# Shaping a nanobody for a helix and loop on a BrnT family toxin

The site on this BrnT family toxin from Alphaproteobacteria posed a mixed chemical problem. A helix displayed alanines and an isoleucine among charged side chains, the following loop exposed polar backbone, and a nearby hydrophobic patch lay beside arginines and a lysine. A nanobody had to cover the nonpolar surfaces while leaving the polar groups with partners or access to water.

Target sequence: MEYEFDPAKDARNIAERGLSLALAPYVFEGLVHVVDDDRKDYGERRQVAFGLIRGRLFVCVFTDRGKVRRVISLRKANSREIAAYAPKDHV

Starting nanobody: QVQLAESGGGLVQAGGSLRLSCAASGRTSSLKAMGWFRQAPGKERDFVAGIIVSDGSTYYADSVKGRFTITRDNYKNTLYLQMDSLKPEDTAVYYCKGYTSVYDIDNIDEVWGQGTLVTVSS

A model of the two together, with the target as the first chain:
Amino acid sequence: MEYEFDPAKDARNIAERGLSLALAPYVFEGLVHVVDDDRKDYGERRQVAFGLIRGRLFVCVFTDRGKVRRVISLRKANSREIAAYAPKDHV
Amino acid sequence: QVQLAESGGGLVQAGGSLRLSCAASGRTSSLKAMGWFRQAPGKERDFVAGIIVSDGSTYYADSVKGRFTITRDNYKNTLYLQMDSLKPEDTAVYYCKGYTSVYDIDNIDEVWGQGTLVTVSS
């Protein structure tokens, strides 16, 4: 899987959230769940990945075309998303 | 390692202007990006505007675009938010935020100021 992103979207994600989109592969290494992003018609299939990085849940919006994954945004999961998708502590 | 201090908040009538300042001190050369966030009563902190330190590029929330201007004085290590055409919905505590690591998965690091209250009366 090759990862790419728009440099302008990367800079915005850094300015808004302090996270470079270059970190997105880590979300997929710790992948927990993927859903379709049906919030509006984007003219493309957008998906939302939930993945653990060092035990913390992150949310990555992306689109796939063949072997290329275009990363759109990256953020920390909110408390509702953690409750829904993060593995529960057992110890 | 980095400390942030906001100032410039206050009471202003709708349509008025304010300029917020955020003085950065400590290891300021480690800053990669800075921004302003705001928290209205009963709401989460929302992004307002941000600036990338290396190239000065700026980004705005849609709700403030065209009304607010973010700038940074590299000599003084001070971030500014010029707020024009203020509306009652802009009433919030405004926070300065800095990011010292954006590429290191083991050291994703951020720092907040203490906040400054902006009240916009109708």

All structures were computed, and every verdict on binding came from a prediction about the interface, with nothing measured. Numbering is sequential along each chain and follows no antibody scheme. A script chose the changes and applied them to the running best, initially the starting nanobody.

## 1. Positions 51 and 59

Methionine in place of Ile51, with glutamate in place of Tyr59: a large predicted impairment of binding. In the binder's CDR2, Tyr59 had rested on target Ala11, Arg12 and Ala15, while Ile51 only grazed Ala15. The candidate had no reliable pose. Exchanging an aromatic ring for a charge beside alanines may have been costly, but the two changes were not separated.

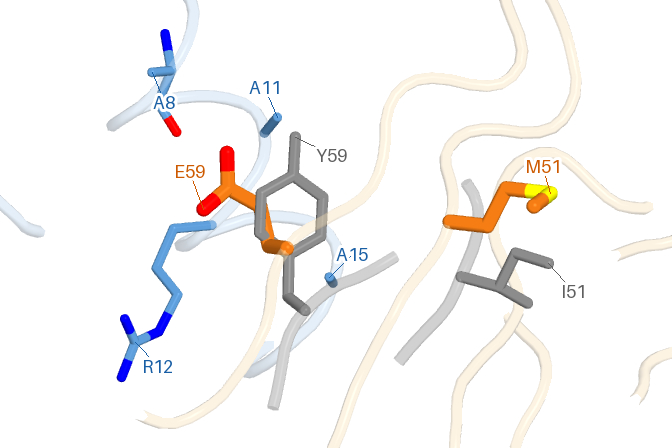
Methionine in place of Ile51 and glutamate in place of Tyr59, with old side chains gray, new ones orange, and target Ala8, Ala11, Arg12 and Ala15 blue. Here and below, any dashes link polar atoms that lie close in one sampled model; only those that persist from model to model count as bonds in the text.

## 2. Position 52

Owing to phenylalanine in place of Ile52, the modelled complex weakened greatly. This CDR2 isoleucine had fitted against Ala11, Ile14 and Ala15 on the target helix, and without it the binder could not be placed confidently. Both side chains are hydrophobic, so the ring's size or shape was the likely problem.

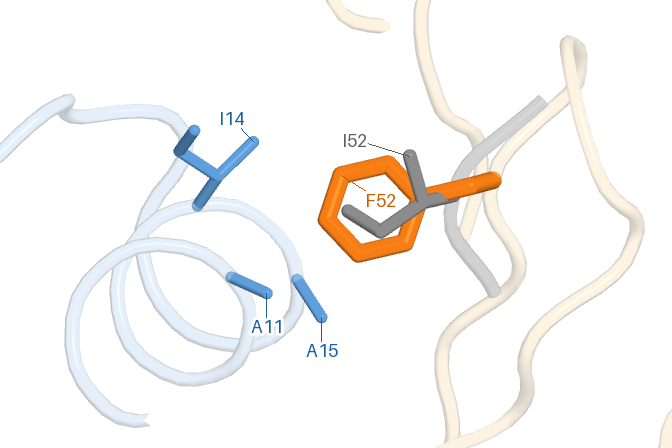
Phenylalanine in place of Ile52, beside target Ala11, Ile14 and Ala15.

## 3. Positions 33 and 52

With glycine in place of Ala33 and valine in place of Ile52, the candidate ranked far below the running best in predicted binding. Ala33, in CDR1, had lightly touched target Ile14, which Ile52 also contacted. No dependable pose emerged. Each change removed a carbon beside the helix, perhaps loosening the fit, though neither could be blamed alone.

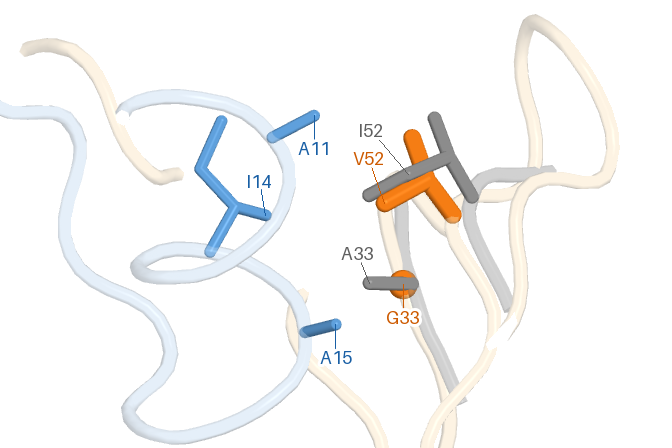
Glycine in place of Ala33 and valine in place of Ile52, near target Ala11, Ile14 and Ala15.

## 4. Position 103

The predicted outcome of serine in place of Tyr103 was a large loss of binding. The CDR3 tyrosine had lain against Ser20 in the target loop, and the candidate's placement was uncertain. Serine retained a hydroxyl but presumably could not replace the ring's broad surface.

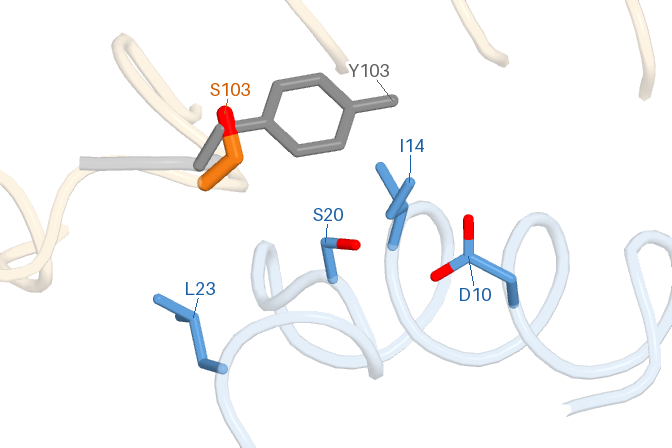
Serine in place of Tyr103, with target Asp10, Ile14, Ser20 and Leu23.

## 5. Position 50

Valine in place of Gly50: a severe impairment of computed binding. This CDR2 glycine had just reached target Ala15, and the valine version yielded no convincing complex. A branched side chain may have needed more room than the position offered.

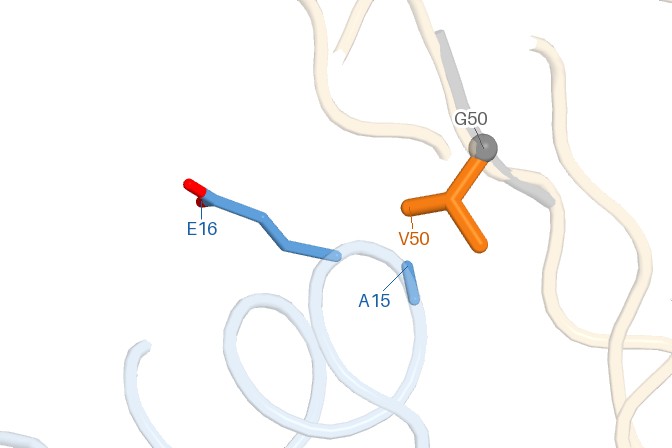
Valine in place of Gly50, overlaid on the earlier pose beside target Ala15 and Glu16.

## 6. Position 103

Owing to valine in place of Tyr103, the predicted complex weakened. Where the ring had pressed on target Ser20, valine only brushed Ser20, Ala22 and Leu23. Binder Val102 gained packing on Ser20 but lost it on Gly18, and binder Ile105 reached Arg54. Hydrogen bonds from binder Tyr60 and Tyr99 to target Arg12 and Glu16 disappeared, suggesting that the smaller side chain altered how the nanobody sat.

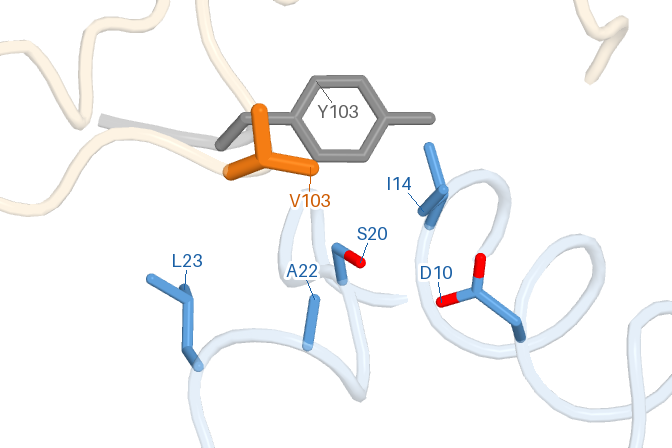
Valine in place of Tyr103, with target Ile14, Ser20, Ala22 and Leu23.

## 7. Positions 52 and 101

With serine in place of Ile52 and tyrosine in place of Ser101, expected binding fell far below that of the running best. Ile52 had covered nonpolar helix surface, while Ser101 in CDR3 had skimmed target Gly18. No trustworthy pose remained to distinguish lost hydrophobic contact from crowding by the new ring.

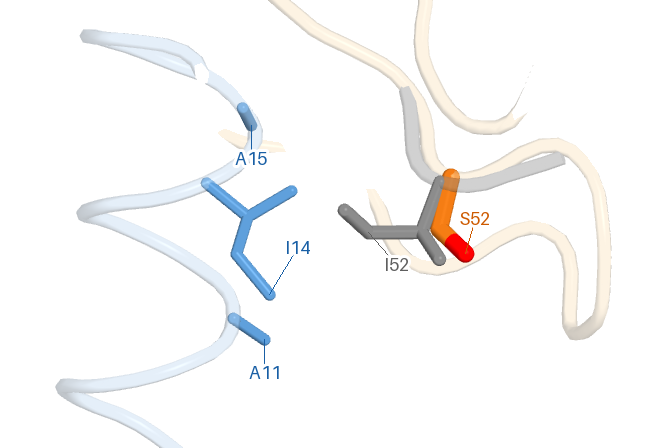
Serine in place of Ile52, overlaid on the earlier pose beside target Ala11, Ile14 and Ala15.

## 8. Positions 50 and 51

The outcome of tryptophan in place of Gly50 and asparagine in place of Ile51 was a large loss of predicted binding. Both original CDR2 residues had made only faint contact with target Ala15, and the candidate found no clear position. Tryptophan's bulk, asparagine's polarity or both could have unsettled this segment.

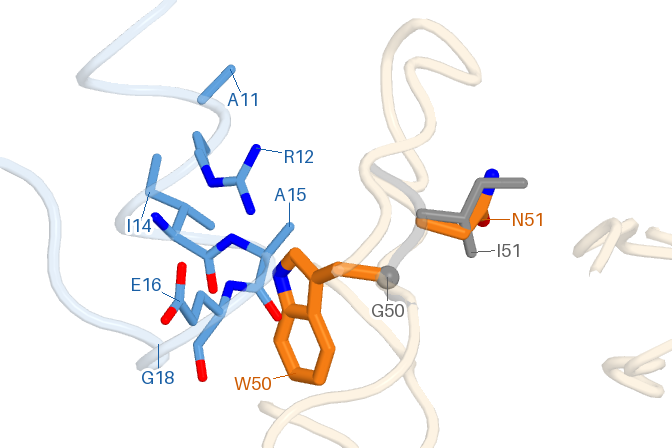
Tryptophan in place of Gly50 and asparagine in place of Ile51, overlaid on the earlier pose near target Arg12, Ile14, Ala15 and Glu16.

## 9. Positions 55 and 104

Serine in place of Asp55, with asparagine in place of Asp104: a predicted improvement in binding. Position 55, in CDR2, made no lasting target contact before or after. Asp104 in CDR3 had made none either, but Asn104 settled against target Gly18 and used its backbone to hydrogen-bond with the Gly18 backbone and with target Lys76. Binder Val102, Tyr103 and Ile105 gained packing on target Ser20, Leu23 and Phe58, respectively, while Val102 lost it on Gly18 and Ile108 on Leu19.

A neutral amide is easier to withdraw from water than a carboxylate, which may have let CDR3 lie closer. Neither change was tested alone, however, and both were carried forward in the new running best.

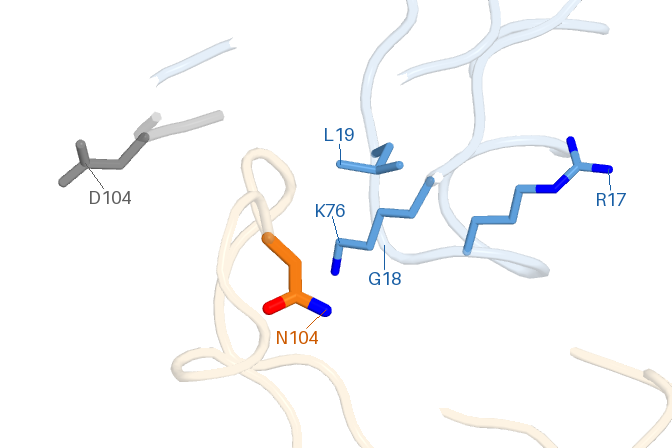
Asparagine in place of Asp104, with the old binder overlaid on the new pose near target Arg17, Gly18, Leu19 and Lys76.

## 10. Positions 52 and 101

Owing to proline in place of Ile52 and glycine in place of Ser101, the computed complex weakened sharply. Proline kept target Ile14 and Ala15 but lost Ala11, and position 101 still grazed Gly18. Binder Ala33 and Tyr103 gained contact with Ile14, yet Tyr103 left Leu23 and Asn104 lost its backbone bond to Gly18. Either change could have shifted the loops, since both alter backbone flexibility.

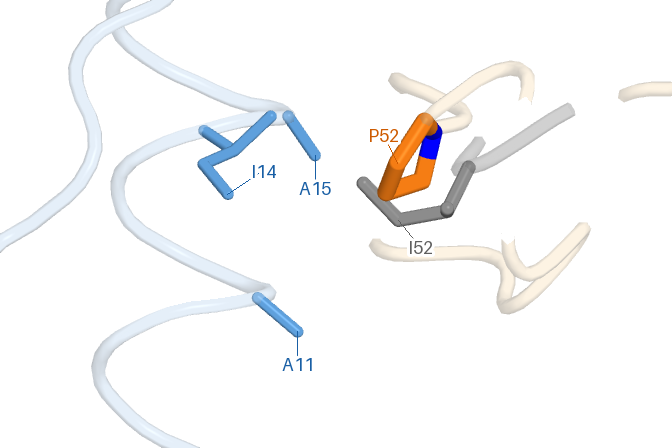
Proline in place of Ile52, beside target Ala11, Ile14 and Ala15.

## 11. Position 102

With proline in place of Val102, the candidate was predicted to bind far less well than the running best. This CDR3 position retained target Ile14 and its backbone bond with Ser20, but stopped packing against Ser20. Binder Asn104 came away from Gly18, and Tyr103 exchanged Leu23 for Ile14, although Ile105 gained target Tyr26. Proline's constrained backbone probably displaced its neighbours.

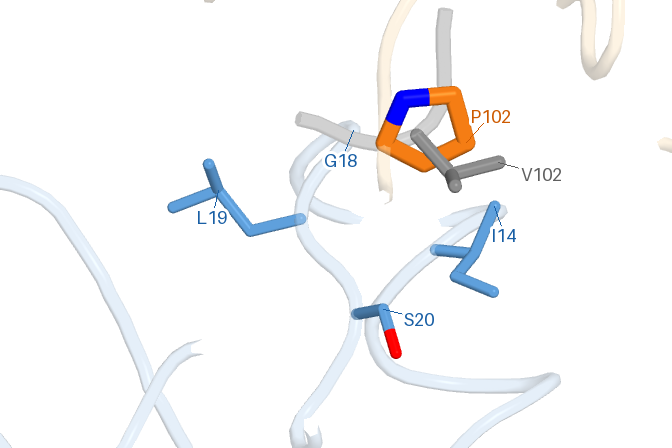
Proline in place of Val102, with target Ile14, Gly18, Leu19 and Ser20.

## 12. Position 107

The outcome of glycine in place of Asn107 was a gain in predicted binding, and this candidate became the running best. The CDR3 asparagine had hydrogen-bonded to target Lys76, whereas glycine merely brushed target Arg56. Binder Asn104 also lost its bond to Lys76. The contacts did not explain the gain, though glycine might have eased strain in the loop.

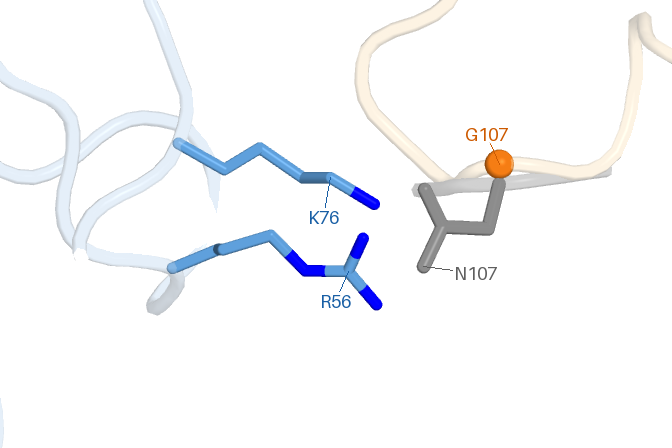
Glycine in place of Asn107, near target Arg56 and Lys76.

## 13. Position 33

Tryptophan in place of Ala33: a major impairment of expected binding. The small CDR1 side chain had sat just within reach of target Ile14 and Ala15. With tryptophan there was no credible docked arrangement, plausibly because the indole could not fit between binder and helix.

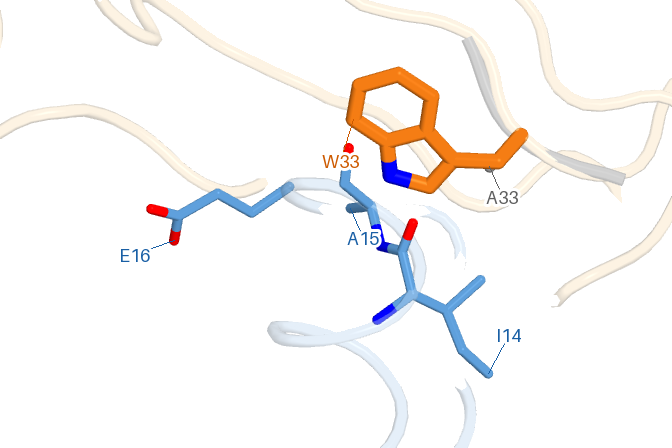
Tryptophan in place of Ala33, overlaid on the earlier pose beside target Ile14, Ala15 and Glu16.

## 14. Position 99

Owing to serine in place of Tyr99, the modelled complex became much weaker. This CDR3 tyrosine had lain across target Glu16, Arg17 and Gly18 and hydrogen-bonded to the Glu16 backbone. Serine only skimmed Ile14 and Gly18, apparently too short to cover the helix end or deliver its hydroxyl there.

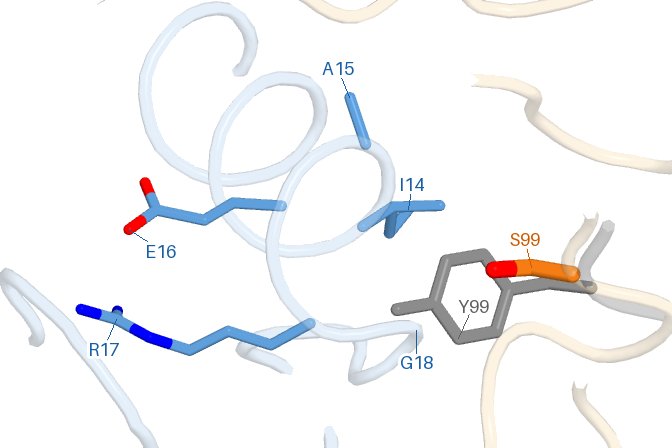
Serine in place of Tyr99, with target Ile14, Glu16, Arg17 and Gly18.

## 15. Position 104

With arginine in place of Asn104, the candidate ranked far below the running best in computed binding. The packing and backbone bond at target Gly18 gave way to a glancing touch on Leu23. Binder Tyr99 lost its hold on Glu16, and Tyr103 moved from target Leu23 to Ala22. A long, charged side chain seemed poorly suited to this close approach.

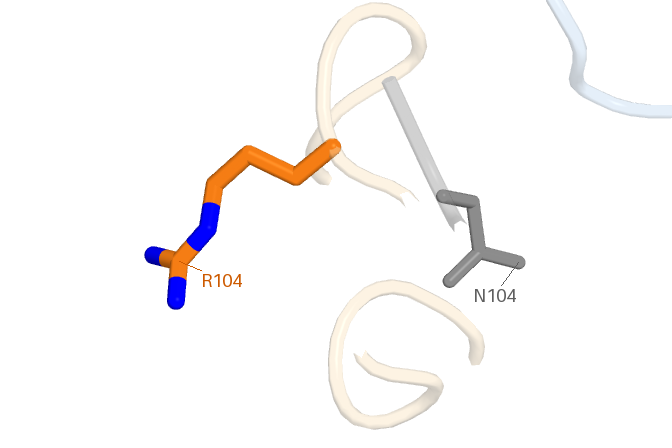
Arginine in place of Asn104, with the old binder overlaid on the new pose and no target residue near enough to draw.

## 16. Position 102

The predicted outcome of phenylalanine in place of Val102 was a loss of binding. Like proline, phenylalanine kept target Ile14 and the backbone bond with Ser20 while giving up packing on Ser20. Here the neighbouring contacts survived, which may explain the milder penalty.

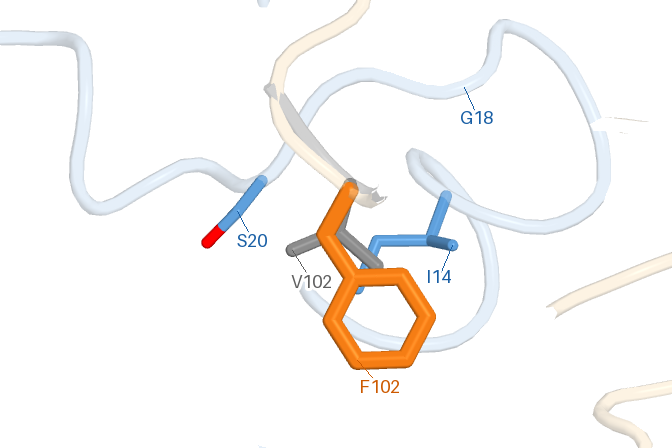
Phenylalanine in place of Val102, beside target Ile14, Gly18 and Ser20.

## 17. Positions 33 and 99

Glycine in place of Ala33, with leucine in place of Tyr99: an impairment of modelled binding. Glycine lost alanine's light touch on the helix. Leucine still lay against target Gly18, but lacked the hydrogen bond and the contacts with Glu16 and Arg17. Its nonpolar bulk may have replaced tyrosine better than serine had, although the paired change blurred that comparison.

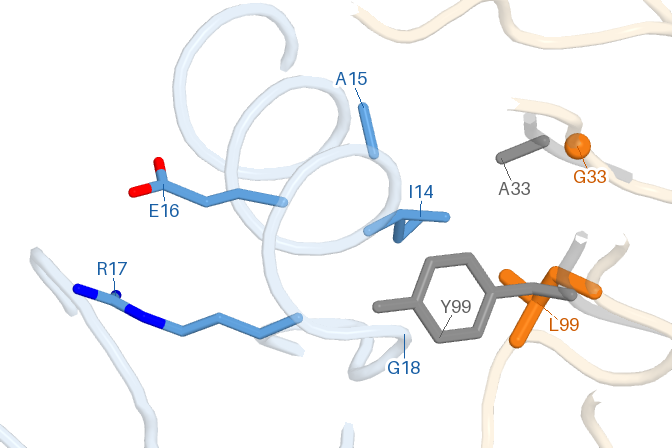
Glycine in place of Ala33 and leucine in place of Tyr99, near target Ile14, Glu16, Arg17 and Gly18.

## 18. Position 50

Owing to serine in place of Gly50, the predicted complex weakened greatly. Serine pressed against target Ala15, which glycine had scarcely reached, so lost contact was no explanation. Together with the valine result, this suggested that even a small side chain disturbed the fit.

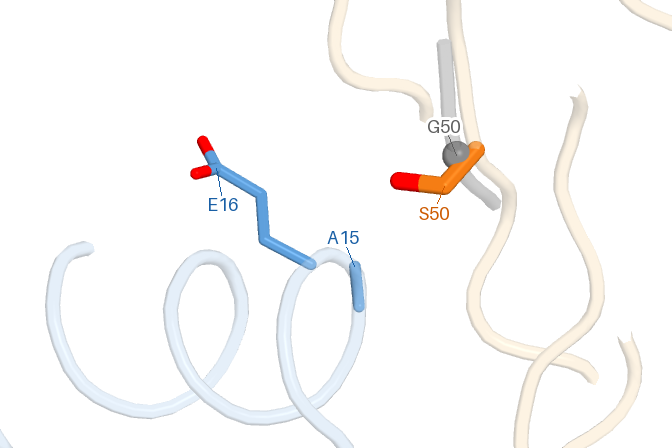
Serine in place of Gly50, beside target Ala15 and Glu16.

## The resulting design and what the predictions favored

Candidate 12 was the overall best, carrying serine in place of Asp55, asparagine in place of Asp104 and glycine in place of Asn107. Its predicted binding was far better than that of the start, and its interface was modelled with moderate confidence.

Final nanobody: QVQLAESGGGLVQAGGSLRLSCAASGRTSSLKAMGWFRQAPGKERDFVAGIIVSSGSTYYADSVKGRFTITRDNYKNTLYLQMDSLKPEDTAVYYCKGYTSVYNIDGIDEVWGQGTLVTVSS

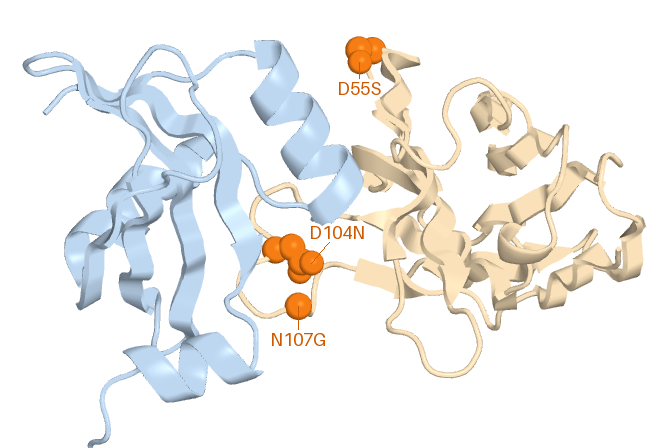
The whole final complex, with the target pale blue, the binder pale orange and side chains differing from the start as orange spheres.

Along the target helix, the predictions favored a branched hydrophobic isoleucine at binder position 52 and a tyrosine at 99 able to reach the Glu16 backbone, with small Ala33 and Gly50 alongside. Binder Tyr59, changed only in a pair, covered target Ala11 and Arg12. The framework added untested contacts, Phe47 against Glu16 and the Tyr60 backbone bonded to Arg12.

Around the target loop, they favored compact Val102, aromatic Tyr103 and neutral Asn104 in the binder, with backbone hydrogen bonds to target Ser20 and Gly18. Glycine was preferred at 107, while Ser55 was favored only in company with Asn104. Binder Ile105 covered target Leu23, Ile53, Arg54 and Phe58, and binder Asp106 formed a salt bridge with Arg54, though neither was varied.

The predictions argued against adding a side chain at 50, placing large rings at 33, 52 or 102, shrinking the tyrosines at 99 and 103, and putting proline at 102 or a long, charged side chain at 104.